# Interface edits in a nanobody designed against a HicA family toxin

The target was a type II toxin-antitoxin system HicA family toxin from Campylobacterota.

Target sequence: MSKKEKLLQAMKNNPKDVRFEDLKKLLISHGYQVNNTGGSHWVFRKDGCSDEVIPYKKPVKAYYVIRALKSLGVYDEE

Starting nanobody, numbered sequentially along the chain: QVQLQESGGGLVQPGGSLRLSCAASGDISKIDMMGWYRQSPGKQRELVATIDDDGDANHVYSVKGRFTISRENAKNAWYLQMNSLKPEDTGVYYCHARLAFSPSSWGQGTQVTVSS

Predicted complex (target, then binder):
Amino acid sequence: MSKKEKLLQAMKNNPKDVRFEDLKKLLISHGYQVNNTGGSHWVFRKDGCSDEVIPYKKPVKAYYVIRALKSLGVYDEE
Amino acid sequence: QVQLQESGGGLVQPGGSLRLSCAASGDISKIDMMGWYRQSPGKQRELVATIDDDGDANHVYSVKGRFTISRENAKNAWYLQMNSLKPEDTGVYYCHARLAFSPSSWGQGTQVTVSS
């Protein structure tokens, strides 16, 4: 299982304990571009997808992790 | 559900100031980020500023130092203080609420025109 796949699985298993840098890497690896707005709220853009705006926090709040995973099509809707 | 109503737009001379207000009603406790976006003629809607549920604010480079997003908890209201306005700031300004586990909500927009 690749590093990317391991990272994804860890986030799905425990979205409450996700590092911002790991979520950023995951989004970039799925084709998102980072638009740094000069502050703590990071904007991720990909053509054909809604923007992801994610606050830098330690850890990232679970809600943002889950929404990002849904945008990637890799989170089961419950 | 959350409903948003913007106010405070208008016509102002370059260098002037305006304060936009966003009044929220409904399940406001579910909002985890509020933002202001703007749309100039012939352009796509663009982010201007955001404020999260911890009260941390972020402003895009083009408005940093001139605009300030803020929140008034007692009134369930969010504001965009706009100082040193330029003609380039002209557009329709939208309030936007991101909600946990629900689709986001947009206001109807308020026109800001900066002209001599």

All structures and effects on binding were computed rather than measured.

## CDR1 and the base of CDR3

In step 1, predicted binding after M33I and R98Q remained comparable to that of the starting design, which stayed the parent. Binder I33 kept methionine's packing against target V53, P55 and Y64 but lost target H41. Binder Q98 removed a positive charge near target R67 and hydrogen-bonded to the target V53 backbone. Gains and losses may have cancelled.

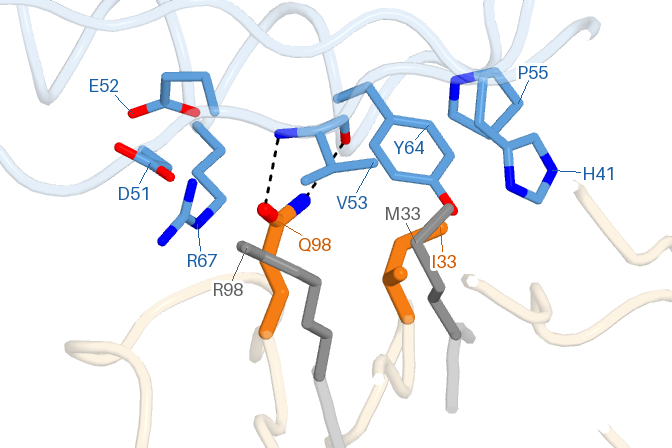
R98Q and M33I, with old side chains gray, new ones orange, and target residues, including H41, V53, Y64 and R67, blue. These views use one predicted model apiece and draw its polar contacts as dashes; only those that persist from model to model count as bonds in the text.

In step 2, applying D32A in CDR1 made predicted binding go up, and this variant became the parent. Like aspartate, alanine rested against target Y63 and made a backbone hydrogen bond to target Y64, suggesting that the carboxylate was dispensable. Binder S102 also gained a backbone bond to target R67.

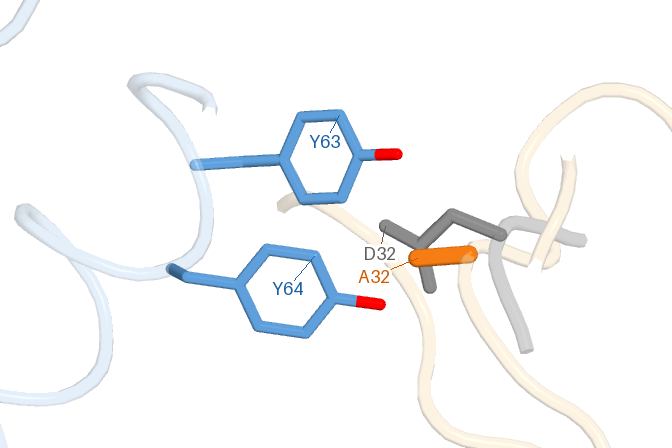
D32A beside target Y63 and Y64.

## CDR2 and CDR3 around target H41, K61 and R67

In step 3, the binder with T50H was predicted to underperform the parent by a wide margin. Threonine had hydrogen-bonded to target H41. A bulkier ring may not fit there, but the variant could not be placed reliably on the target.

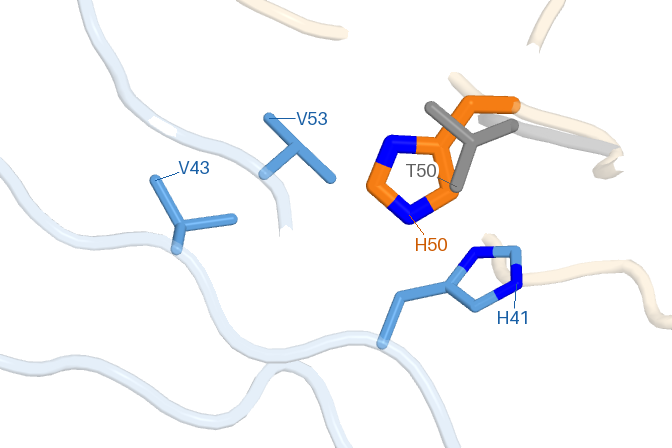
T50H with target H41, V43 and V53.

For step 4, D53W, D54W and N58K, the prediction was a large loss of affinity. The binder aspartates had formed salt bridges, D53 with target K61 and D54 with target K57 and K61, while binder N58 had hydrogen-bonded to the target's T37–S40 loop. No dependable pose emerged. Removing two acids beside lysines was a plausible cause, though the edits were not separated here.

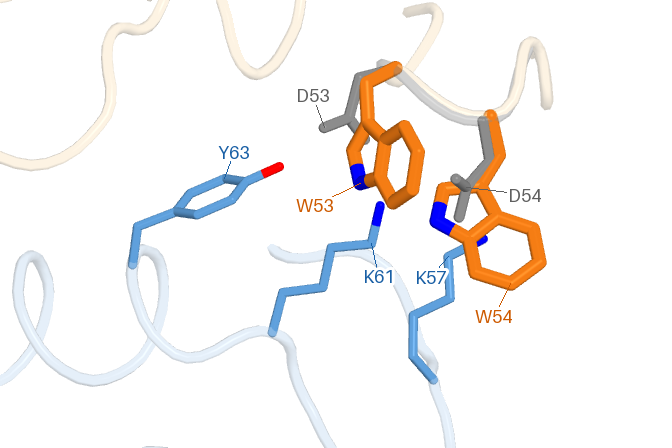
D54W and D53W laid onto the parent's pose, near target K57, K61 and Y63.

In step 5, D56Q with R98H was modelled as weaker than the parent. Binder position 56 lost its salt bridge to target K57 and its backbone bond to target H41. Binder H98 hydrogen-bonded to target R67, but arginine's bond to the target D51 backbone disappeared, as did the bond from binder L99 to target R67. The new contact apparently did not compensate.

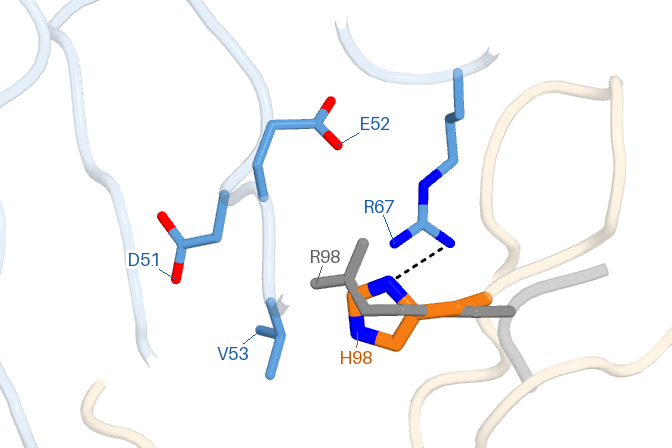
R98H among target D51, E52, V53 and R67.

In step 6, predicted binding after D53W alone deteriorated sharply. Aspartate had paired with target K61 and hydrogen-bonded to target Y63, whereas tryptophan left no credible binding geometry. This one edit from step 4 was thus enough for a large loss, perhaps through lost charge, added bulk or both.

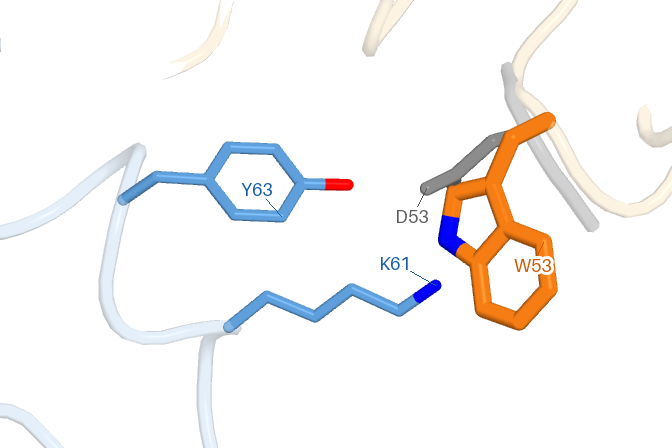
D53W laid onto the parent's pose, beside target K61 and Y63.

In step 7, applying N58S and A100K made predicted binding go up substantially, and both were carried forward. Binder S58 exchanged asparagine's hydrogen bonds to target T37, G39 and S40 for one to the target H41 backbone, and binder Y61 gained a backbone-to-backbone bond with target T37. Binder K100 lay against target Y63, as alanine had. The smaller serine may have let the target loop settle against the framework, but neither edit could be credited alone.

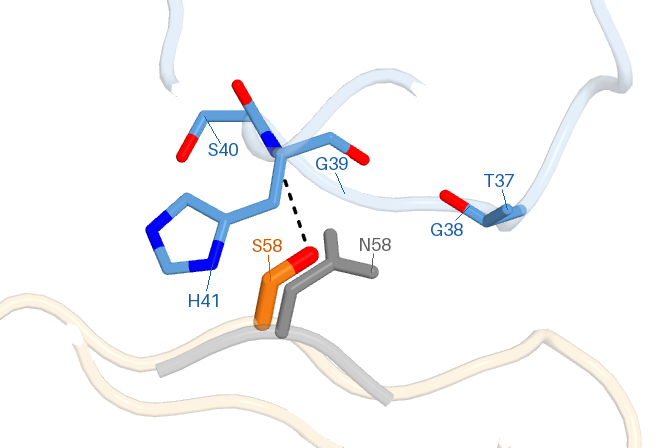
N58S beside the target segment T37–H41.

In step 8, the binder with P103G in CDR3 was predicted to outbind the parent and replaced it. Proline had made no lasting target contact. Glycine formed a backbone hydrogen bond to target R67 while binder S102 lost its own, so added flexibility may have allowed a better approach to that arginine.

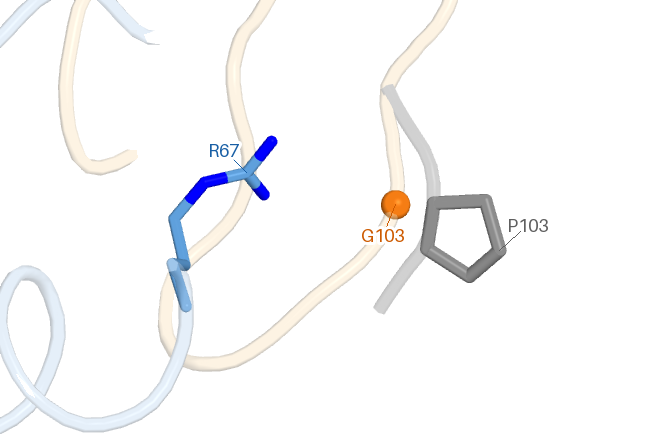
P103G beside target R67.

## The target's T37–H41 segment and Y63 helix

For step 9, S58H, K100D and F101V, the predicted outcome was a large loss of affinity. Binder H58 reached target N36, but framework residues V60, Y61 and K64 lost contacts with target T37 and G38. Binder D100 still met target Y63. Valine only grazed the helix where phenylalanine had packed against target Y63 and I66. Either region could have contributed.

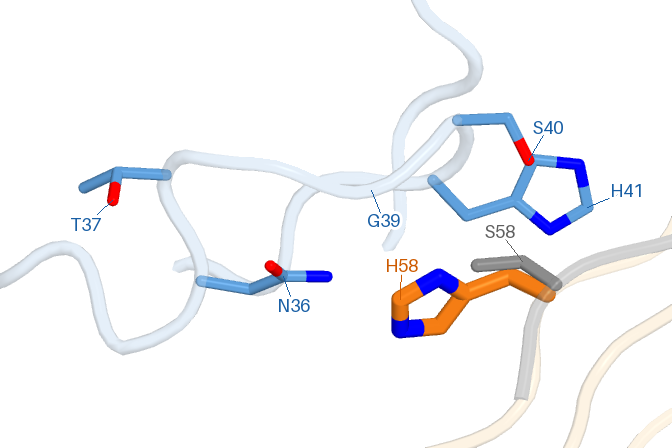
S58H with target N36, T37 and H41.

In step 10, the combination of D54E, S58R and R98S was computed to be far weaker than the parent. Binder E54 kept both salt bridges. Binder R58 added a bond to target T37, yet the same framework contacts vanished as in step 9, suggesting that large residues here displace the target loop. Binder S98 gave up arginine's packing, its bond to target D51 and its salt bridge with target E52.

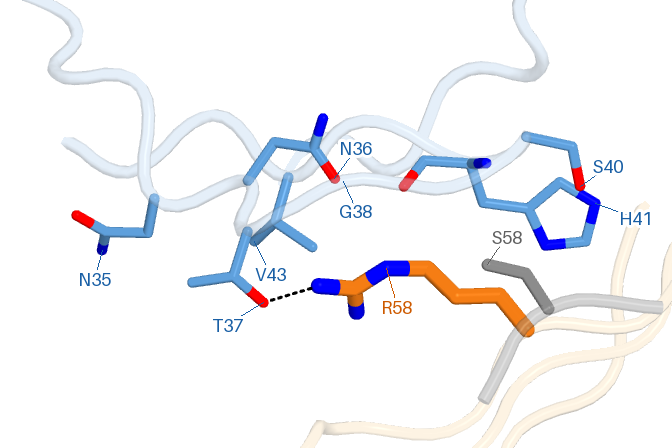
S58R with target N36, T37, G38 and H41.

In step 11, predicted binding after S58D remained comparable, and the parent was retained. Aspartate kept serine's bond to the target H41 backbone and added others to target T37, G39 and S40, while binder Y61 lost its backbone bond to target T37. That loss, or the cost of desolvating a charge, may have offset the extra bonds.

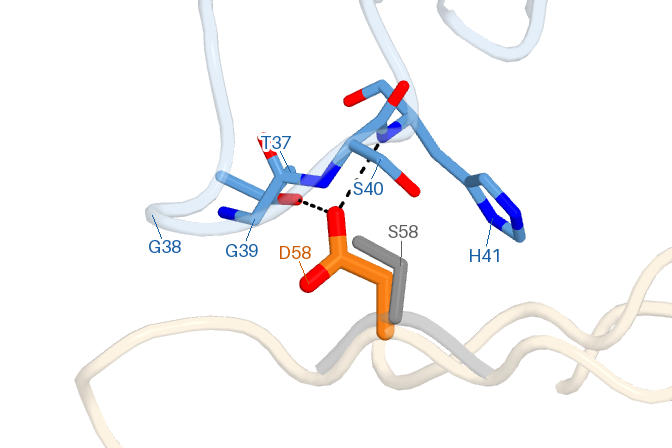
S58D along target T37–H41.

In step 12, applying A32G and F101I made predicted binding go down. Glycine kept the backbone bond to target Y64 but lacked alanine's packing against target Y63. Isoleucine still contacted target Y63 and I66 and added target K70, while binder R98 lost its salt bridge with target E52. Poorer coverage of target Y63 was one possible explanation.

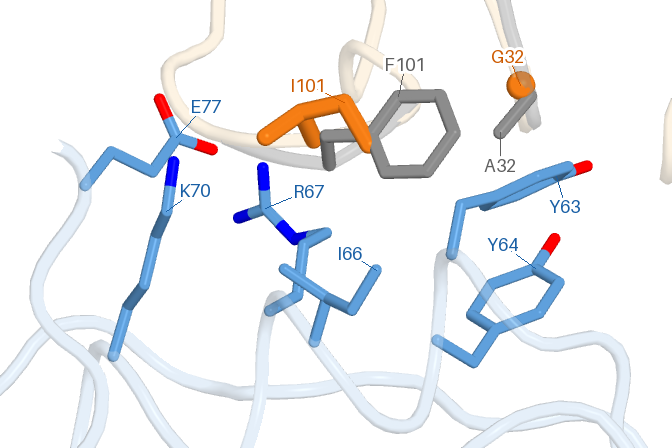
F101I and A32G with target Y63, Y64, I66 and K70.

In step 13, the binder with the reversions A32D, S58N and G103P was predicted to underperform the parent greatly. Binder D32 gained a salt bridge to target R67, but proline lost glycine's bond to that residue. Binder N58 bonded to target T37 and G39 instead of H41, and framework Y61 and K64 lost their bonds to the target loop. The result was consistent with steps 2, 7 and 8.

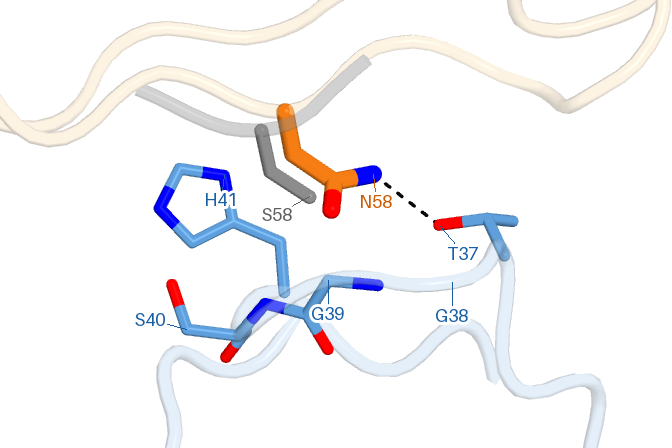
S58N beside target T37, G39 and H41.

## The target's V53 strand and surrounding contacts

For step 14, M33I, S58D and R98Q, the predicted outcome was a gain of affinity, giving a new parent. Binder I33 again kept its packing except against target H41, and binder D58 bonded to the target S40 and H41 backbone. Binder Q98 lost the salt bridge to target E52, but bonded to the target V53 backbone and removed the like charge beside target R67. Framework Y37 gained a bond to target D51, while binder D52 traded its salt bridge with target K57 for packing against target P55. These edits had been neutral in steps 1 and 11, and the contacts did not clearly explain their joint benefit.

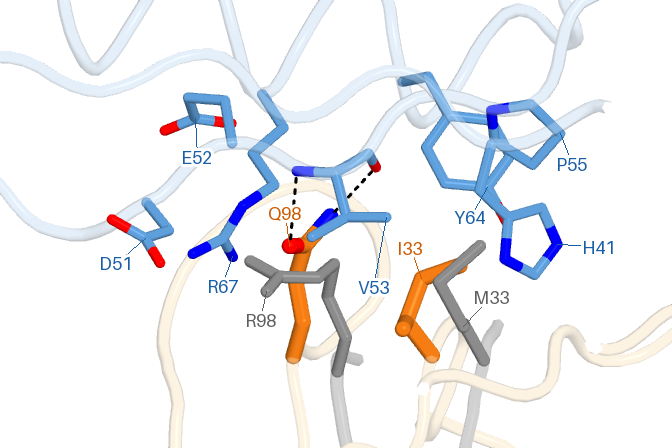
R98Q and M33I with target D51, E52, V53, P55 and R67.

In step 15, the combination of D58S, F101L and G103P was modelled as weaker than the parent. Serine kept the bonds to target S40 and H41, and leucine still rested against target Y63 and I66. Proline again removed the backbone bond to target R67, a likely contributor given step 8.

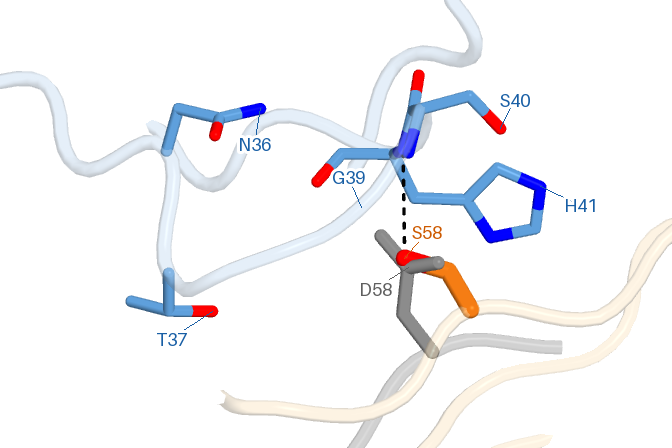
D58S beside target T37, G39, S40 and H41.

In step 16, predicted binding after D53E remained comparable, and the edit was not kept. Glutamate preserved the hydrogen bond to target Y63 without the salt bridge to target K61. Loss of that bridge alone therefore probably did not explain the D53W result.

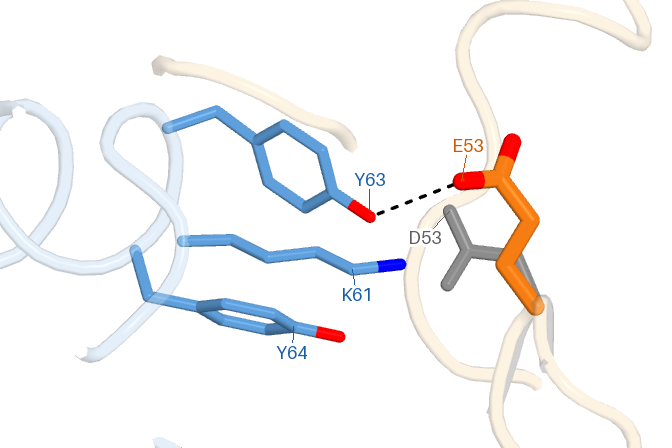
D53E with target K61, Y63 and Y64.

## The whole interface

The best design came from step 14. It carried D32A, M33I, N58D, R98Q, A100K and P103G, and was predicted to bind far better than the start, with a confidently modelled interface.

Final sequence: QVQLQESGGGLVQPGGSLRLSCAASGDISKIAIMGWYRQSPGKQRELVATIDDDGDADHVYSVKGRFTISRENAKNAWYLQMNSLKPEDTGVYYCHAQLKFSGSSWGQGTQVTVSS

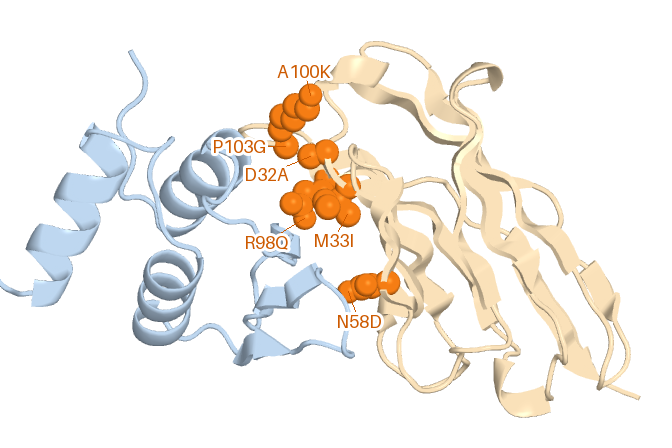
The final complex, with the target pale blue, the binder pale orange and side chains that differ from the start as orange spheres.

In CDR2, the predictions favored acidic residues at binder positions 53, 54 and 56, facing target K57 and K61. Around target H41 they favored compact polar side chains: binder T50, D52, and serine or aspartate at 58.

Along the target helix, they favored binder A32 and F101 against target Y63, and a flexible G103 offering its backbone to target R67. Binder K100 was part of a gain but was never tested alone. Likewise, nonpolar I33 and neutral, hydrogen-bonding Q98 over target V53 helped only in combination.

The clearest binder choices to avoid were histidine at 50, tryptophan at 53 and proline at 103. Large residues at 58 and replacements of F101 also accompanied predicted losses, though always alongside other edits.